# Designing a minibinder for a Parcubacteria nucleotidyltransferase domain

The target is a polymerase beta nucleotidyltransferase domain-containing protein from the Parcubacteria group.

Target sequence: MIHMTSSEKRIKQQIKAISDMIATRFNPQRIILFGSHAWGSPTSNSDVDLFIIQQSRKTRLERQREIRSSLFPPELAIDLFVYTPKEVERRLAMGDFFVKDIMTKGKVLYARE

Starting binder sequence: MEEEIEKVREKLLKQVEKYRKYMGEDAELLEVLIRDEDSDLSEVIKSVAYVLRKYGGDEEEEIIEDFLAIEAIYRALQ

The predicted pose of the binder on its target:
């Protein structure tokens, strides 16, 4: 019953390659796939939503710019959100259901131990 | 540039109030996130879309488009 189009297989391979490259170059704490590719019904036009947990002294904008520039040239529409562990802790303490769902229902692509 | 970002927050708060019935109990949290200066407003708009897809019914796409128009303004300021 498993049926995966060549487009779906290519997108999954691209997502894995992107996660591996980010993990190698930036060594984040965690990379989490969320949104339609993790908990919905993605199409070939769906954005790939990545939530990255990375300890850093840089601002969130700087962290996102650095990782985004490393994906050049982009082949997928990728949304990046790059939070520090402390920023994640703050959002969870505020009751941020979106971050909570990312952390509990998202697909962990990479985790540093 | 802070004045322009505050205008974006005001637009977002107005849209949350306009569509509050489609957001359930989550509307109050979304307002808190919009007002928080540490928030990434593009991520907050993702949170709005997530809420609307969870509760919104047939009109969610039109409502999401209104928020995406505001996101476009925000991204132009970045």
């Amino acid at each position: 019953m498993i049926h995966m189009t060549s487009s779906e297989k290519r997108i999954k391979q691209q997502i894995k390659a992107i996660s591996d490259m980010i993990a190698t170059r930036f060594n984040p704490q965690r990379i989490i796939l969320f949104g339609s590719h993790a908990w919905g019904s993605p199409t070939s036009n769906s954005d790939v939503d990545l939530f990255i947990i990375q300890q850093s002294r840089k601002t969130r904008l700087e962290r996102q710019r650095e990782i985004r520039s490393s994906l050049f040239p982009p082949e997928l529409a990728i949304d990046l959100f790059v939070y520090t562990p402390k920023e994640v802790e703050r959002r969870l303490a505020m009751g941020d259901f979106f971050v909570k769902d990312i952390m509990t229902k998202g697909k962990v692509l990479y985790a540093r131990e | 540039m802070e004045e322009e970002i505050e205008k974006v927050r005001e637009k977002l708060l107005k849209q949350v109030e306009k569509y509050r019935k489609y957001m359930g109990e989550d509307a109050e949290l979304l307002e808190v996130l919009i007002r928080d200066e540490d928030s990434d407003l593009s991520e907050v708009i993702k949170s709005v879309a997530y809420v609307l897809r969870k509760y919104g019914g047939d009109e969610e796409e039109e409502i999401i488009e209104d928020f995406l128009a505001i996101e476009a303004i925000y991204r132009a300021l970045q």

Nothing here was measured in a lab: the structures are computed, and each effect is judged from a model's assessment of the interface.

## Leu29Val + Lys46Met + Gln78Glu

How does the starting binder respond to these mutations?

Prediction: The variant scores far below the start, and the model cannot place it reliably. Binder Lys46, on helix 3, originally forms salt bridges with target Asp47, Asp49 and Asp79. Methionine has similar length but no charge to offer that acidic cluster. Valine also shortens binder residue 29, which lay against target Gly95, Asp96 and Phe97, so either loss could matter.

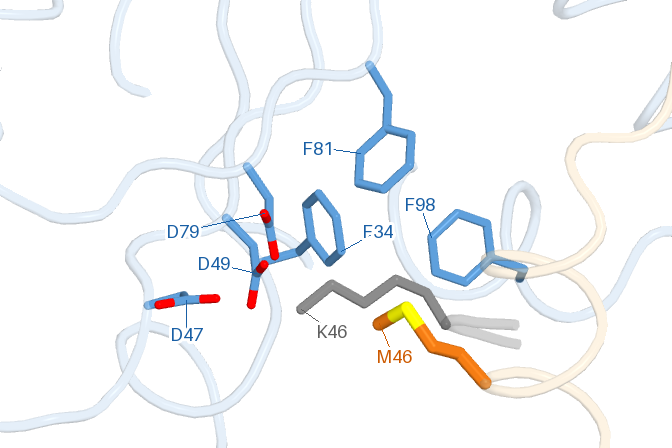
Lys46Met near target Asp47, Asp49 and Asp79, with the old side chain gray, the new one orange and target residues blue. Here and below, any dashes link polar atoms that lie close in one sampled model; the text follows the consensus of the predictions, so the two can differ.

## Glu43Tyr + Lys46Ser + Ser47Trp

What happens when these mutations are made together on helix 3?

Prediction: The modelled interaction gets much weaker, with no dependable binding arrangement. Serine lacks both the charge and the reach of Lys46. Binder Glu43 and Ser47 both rested against target Phe98, where bulky new rings may be hard to accommodate.

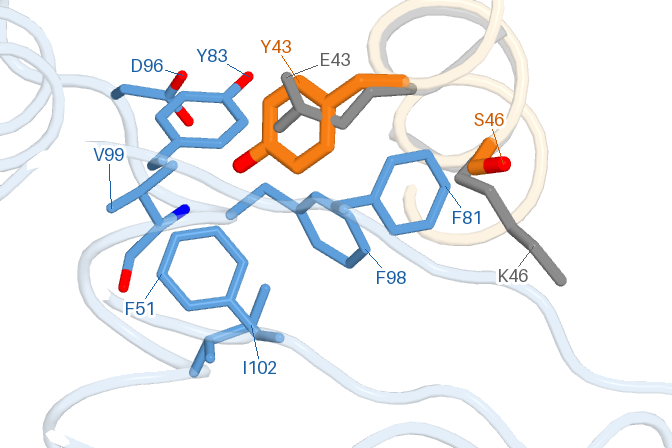
Glu43Tyr + Lys46Ser, overlaid on the earlier pose, near target Phe81, Tyr83 and Phe98.

## Leu29Phe + Ser39Thr + Lys46Gln

Does this combination help or hurt the starting design?

Prediction: It is expected to be a much weaker binder, and its position on the target is uncertain. Glutamine can form hydrogen bonds but cannot replace the salt bridges of Lys46. Threonine keeps the hydroxyl of binder Ser39, which bonded to target Arg91, and phenylalanine enlarges residue 29. Their separate effects cannot be read here.

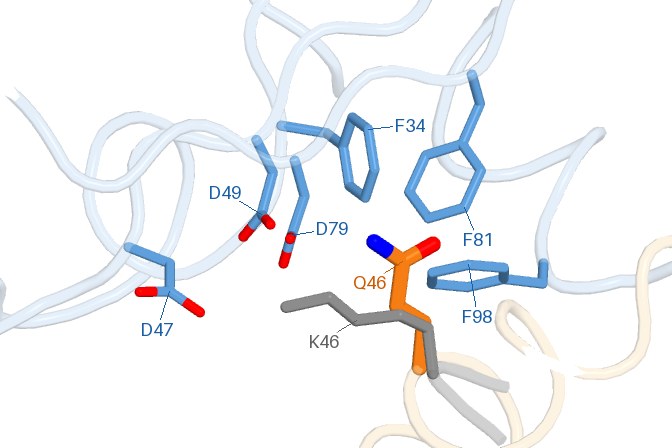
Lys46Gln, overlaid on the earlier pose, near target Asp47, Asp49 and Asp79.

## Asp26His + Ile45Val + Ser47Met + Glu71Asp

How does this set compare with the start?

Prediction: It scores above the start and becomes the best design so far, with all its mutations carried forward. Binder His26 lies against target Phe97 and Met47 against target Phe98, as their predecessors did. A ring and a flexible nonpolar chain plausibly suit those aromatic partners better than aspartate and serine. Val45 and Asp71 make no lasting contact.

Elsewhere, binder Glu43 gains a salt bridge to target Arg60, and binder Lys54 gains one to target Asp101 while nearing the like-charged Lys105. Binder Asp36 loses its bridges to target Arg90 and Arg91, and Leu29 leaves target Gly95. No single mutation can take the credit.

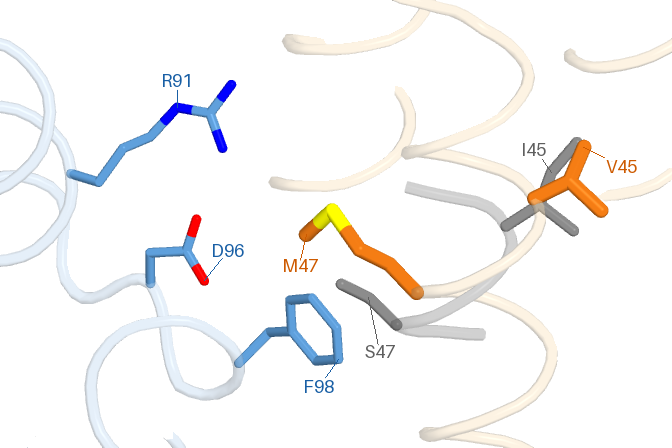
Ser47Met + Ile45Val, with target Arg91, Asp96 and Phe98.

## Leu29Glu + Ser39Asn + Glu43His + Gln78Tyr

What do these mutations do to the best design so far?

Prediction: They are predicted to impair binding. Binder His43 still leans on target Phe81 but loses glutamate's salt bridge to Arg60. Residue 29 shifts from target Asp96 to Phe97, and its new negative charge may be unwelcome near that aspartate. Binder Tyr78 has no steady partner. A hydrogen bond from binder Asn39 to target Arg60 and a restored bridge from binder Asp36 to target Arg91 apparently fail to compensate.

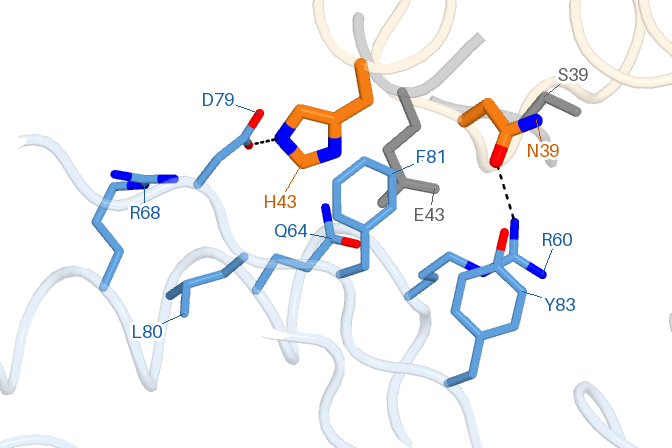
Glu43His + Ser39Asn, with target Arg60, Gln64, Phe81 and Tyr83.

## Asp38Glu + Ser39Lys + Glu43Gln

How do changes in helix 3 and the loop before it play out?

Prediction: The variant falls far below the best design so far, with no trustworthy placement. Glutamine removes the charge that paired binder Glu43 with target Arg60. Lysine adds a positive charge where Ser39 grazed target Arg91. Both may fit this arginine-rich patch poorly, whatever the longer Glu38 contributes.

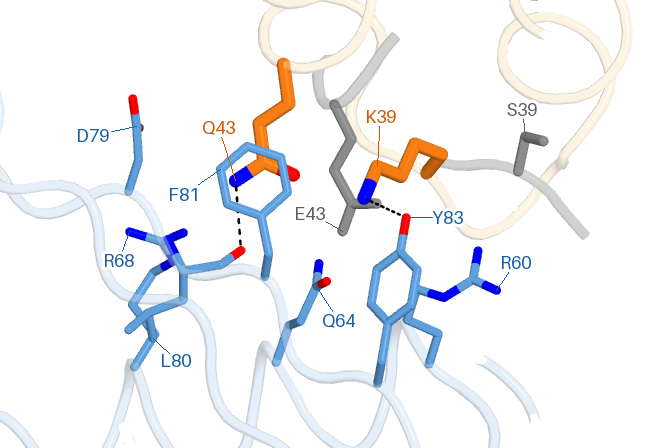
Glu43Gln + Ser39Lys, with target Arg60, Gln64, Phe81 and Tyr83.

## Ser39Asp + Lys54Arg + Gln78His

Is this variant likely to bind more tightly or more loosely?

Prediction: A much weaker binder is expected, and the model settles on no clear complex. Arginine keeps the charge that joined binder Lys54 to target Asp101, while binder Ser39 and Gln78 only brushed target Arg91 and Arg65, respectively. The old contacts do not explain so large a drop.

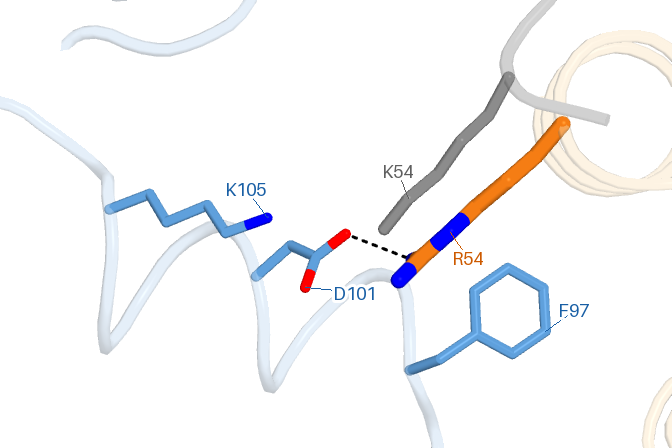
Lys54Arg, with target Phe97, Asp101 and Lys105.

## Asp40Asn + Lys46Asn

What follows from placing asparagine at both positions?

Prediction: The modelled interaction weakens sharply, leaving the binder's location in doubt. Asparagine might preserve the hydrogen bond from binder Asp40 to target Gln64. At position 46, however, it is short and neutral, so losing the bridges to the target's aspartates is the likelier cause.

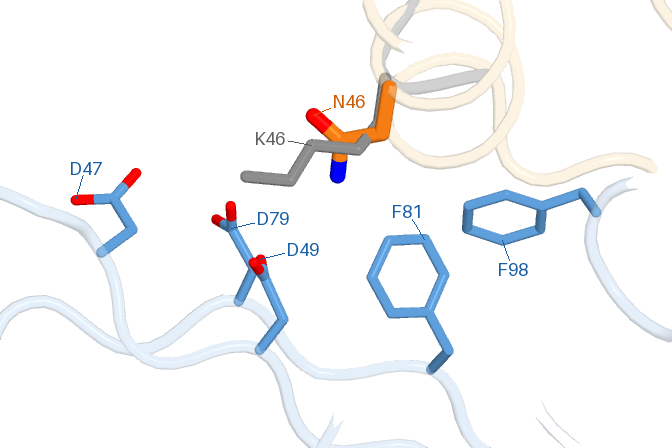
Lys46Asn, with target Asp47, Asp49, Asp79 and Phe81.

## Asp40Glu + Met47Asp

How does the binder fare with this pair?

Prediction: It scores far below the best design so far and has no convincing docked position. Binder Met47 lay against target Phe98, and burying an aspartate there would probably be costly. Lengthening binder Asp40 could also disturb its hydrogen bond to target Gln64.

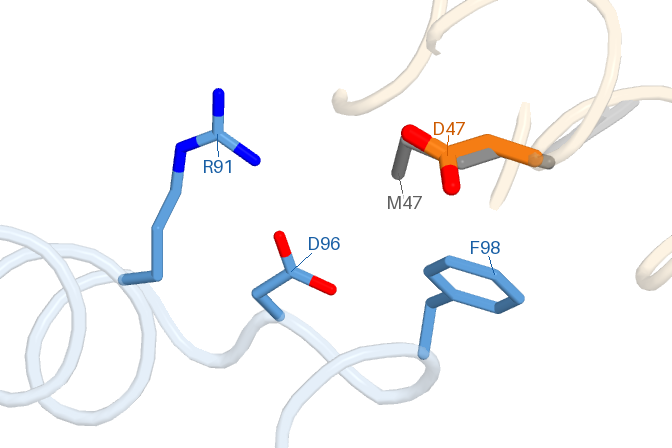
Met47Asp, overlaid on the earlier pose, near target Arg91, Asp96 and Phe98.

## Leu33Phe + Glu43Pro + Lys46Leu + Tyr50His

Which way do these mutations move the design?

Prediction: They are predicted to impair binding severely, and no reliable complex emerges. Binder Tyr50 nestled against target Trp39, Phe97 and Phe98 and hydrogen-bonded to Asp101; histidine is smaller and may not span that site. Leu46 and Pro43 give up salt bridges, and proline can distort a helix. Phe33 adds bulk beside target Arg91. The blame cannot be divided.

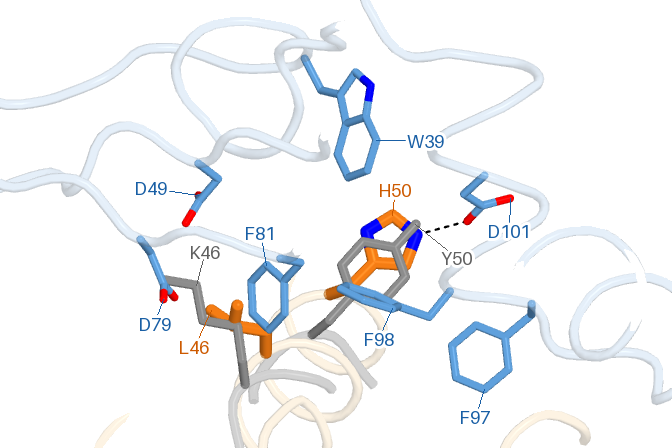
Tyr50His + Lys46Leu, with target Trp39, Asp49, Asp79, Phe97, Phe98 and Asp101.

## His26Glu + Asp38Trp + Tyr50Ile

What does the model make of this combination?

Prediction: The variant is expected to bind far more weakly, in an unresolved orientation. Isoleucine has neither the ring of Tyr50 nor its hydroxyl for target Asp101. The binder also trades the His26 ring beside target Phe97 for an acid, and Asp38 near target Arg60 for a bulky neutral group. Each could contribute.

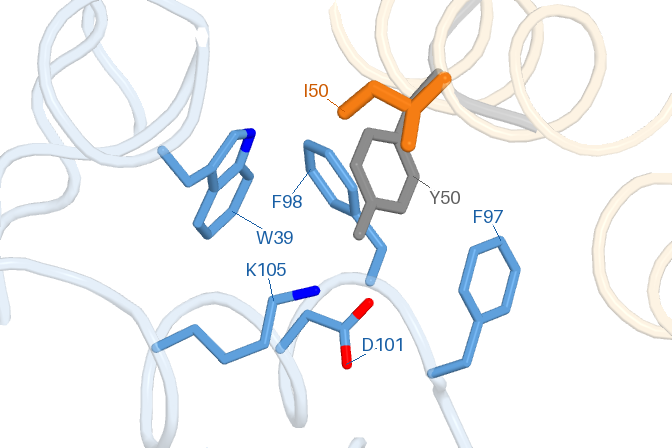
Tyr50Ile, overlaid on the earlier pose, near target Trp39, Phe97, Phe98 and Asp101.

## Lys7Arg + Leu29Phe + Leu30Met

What is the effect of these mutations in helices 1 and 2?

Prediction: The modelled interaction gets much stronger, and the whole set is kept as the best design so far. Where binder Leu29 met only target Asp96, Phe29 spreads across Met94, Gly95, Asp96 and Phe97. Binder Met30 newly grazes Phe97, while Arg7 has no steady contact. Binder Asp36 and Glu43 gain salt bridges to target Arg90 and Arg91, respectively, and Lys46 settles against target Asp49, although Lys54 loses its bridge to Asp101.

The broad ring of Phe29 is the likeliest contributor, but it is not tested alone. It also appeared in the low-scoring variant with Lys46Gln, a reminder that a mutation's companions can mask its value.

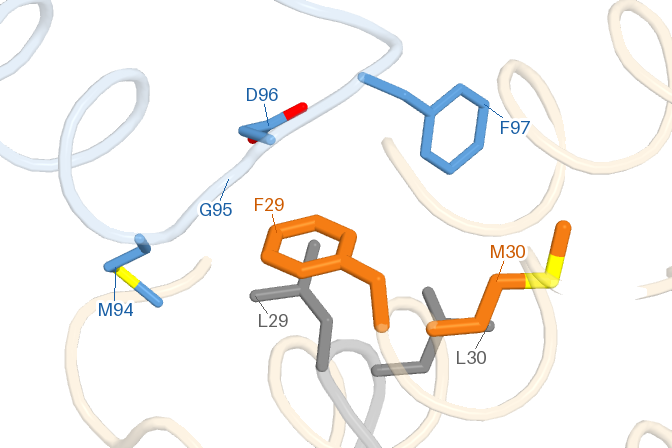
Leu29Phe + Leu30Met, with target Met94, Gly95, Asp96 and Phe97.

## His26Ile + Ser39Trp + Glu43Asp

How does the updated design take these mutations?

Prediction: The variant scores far below it, and its placement is unreliable. Binder Glu43 had been resting on target Phe81, hydrogen-bonding to Tyr83 and pairing with Arg91. Aspartate keeps the charge but may fall short of those partners. Tryptophan could crowd the loop where binder Ser39 made a backbone hydrogen bond to target Arg60, and Ile26 removes the ring beside target Phe97.

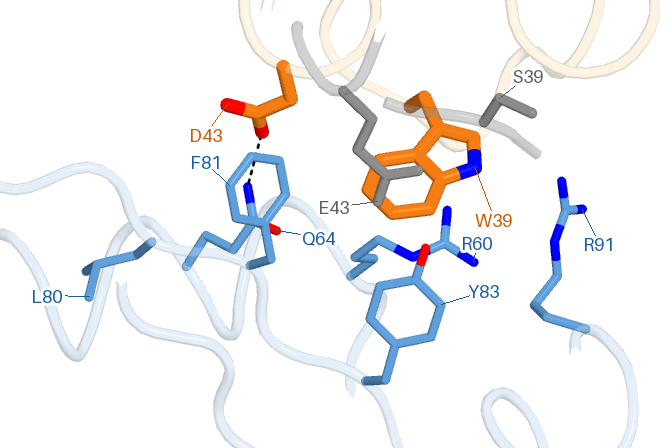
Glu43Asp + Ser39Trp, with target Arg60, Phe81, Tyr83 and Arg91.

## Met30Lys + Ser39Leu + Lys46Arg + Gln78Glu

Would you expect this set to raise or lower affinity?

Prediction: Modelled binding becomes much weaker, with no well-defined complex. Arginine retains the charge of binder Lys46, but its broader tip may not fit among the target's aspartates, Phe81 and Phe98. That inference is tentative, because Lys30 also brings charge near target Phe97 and Leu39 alters the loop by target Arg60.

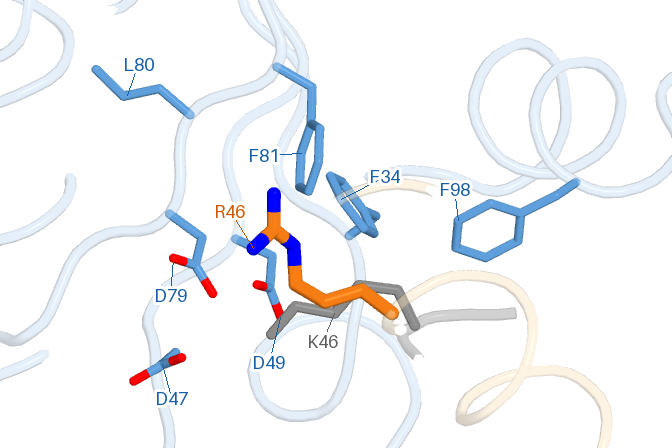
Lys46Arg, overlaid on the earlier pose, near target Asp47, Asp49, Asp79 and Phe98.

## Leu33Thr + Met47Glu + Arg53Glu

Where does this variant rank?

Prediction: It lands far below the best design so far, and the model is unsure where it sits. Binder Met47 covered target Phe97 and Phe98, and glutamate, like aspartate before it, probably suits that nonpolar surface badly. Thr33 offers less to target Arg91 than leucine did, and Glu53 reverses a charge at the edge of target Trp39.

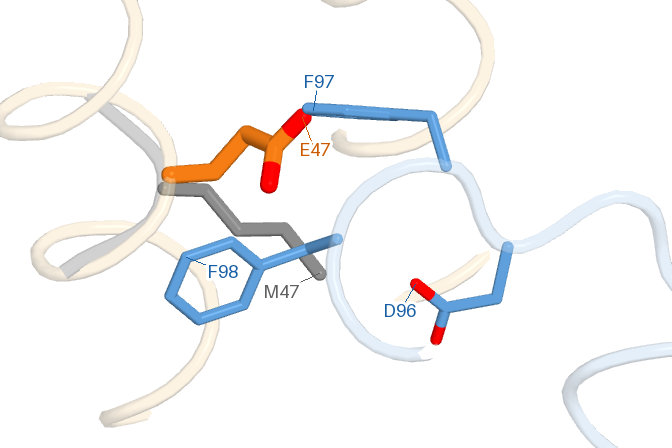
Met47Glu, overlaid on the earlier pose, near target Asp96, Phe97 and Phe98.

## Tyr55Arg + Asp58Glu

What comes of these mutations in helices 3 and 4?

Prediction: They are predicted to improve binding, and both are kept. Neither binder position touches the target steadily, before or after, so contacts do not explain the gain. An effect on the binder's own fold is possible.

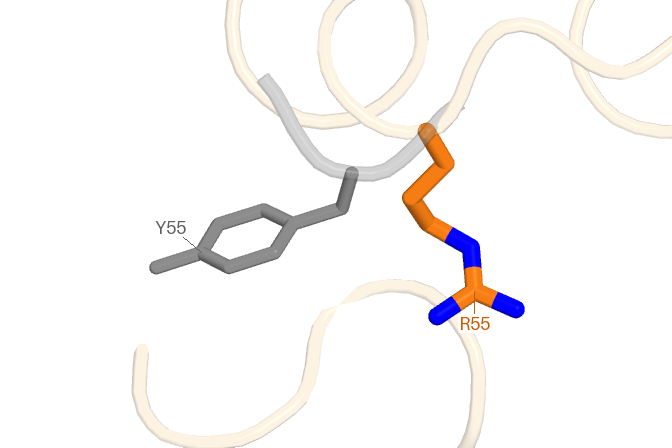
Tyr55Arg, with no target residue close enough to be drawn.

## The resulting design

The best design overall carries Lys7Arg + Asp26His + Leu29Phe + Leu30Met + Ile45Val + Ser47Met + Tyr55Arg + Asp58Glu + Glu71Asp. It scores far above the start, and its interface is modelled with confidence.

Final binder sequence: MEEEIERVREKLLKQVEKYRKYMGEHAEFMEVLIRDEDSDLSEVVKMVAYVLRKRGGEEEEEIIEDFLAIDAIYRALQ

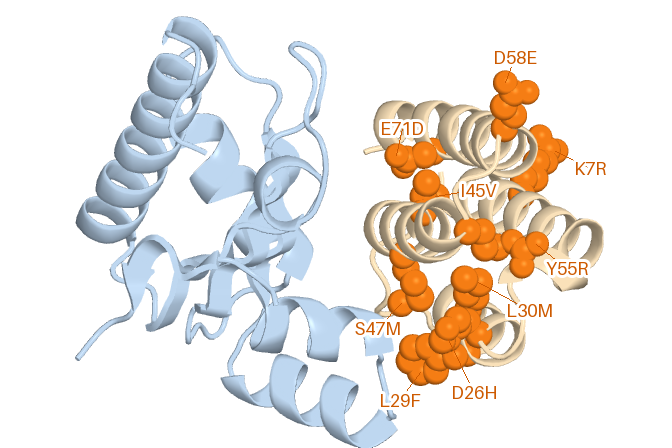
The final complex, with the target pale blue, the binder pale orange and side chains that differ from the start as orange spheres.

## What this target wants from a binder

The predictions favor lysine at binder position 46, facing target Asp47, Asp49 and Asp79. Every variant replacing it scores far lower, even with arginine, though all carry other mutations too.

On the target's aromatic surface, they favor rings and nonpolar chains: binder Phe29 across Met94 to Phe97, His26 and Val51 against Phe97, and Met47 against Phe97 and Phe98. Binder Tyr50 supplies both a ring for Trp39, Phe97 and Phe98 and a hydroxyl for Asp101.

Near the target's arginines, they favor acids: binder Asp36 for Arg90, and Glu43, which reaches both Arg91 and Tyr83. The loop between them is best left with Asp38 by target Arg60, a small Ser39, and Asp40 bonding to target Gln64.

The predictions argue against acids at binder positions 29 and 47, shorter or uncharged residues at 43 and 46, and smaller side chains at 50. Because the mutations come in groups, these preferences are inferences from the overall pattern.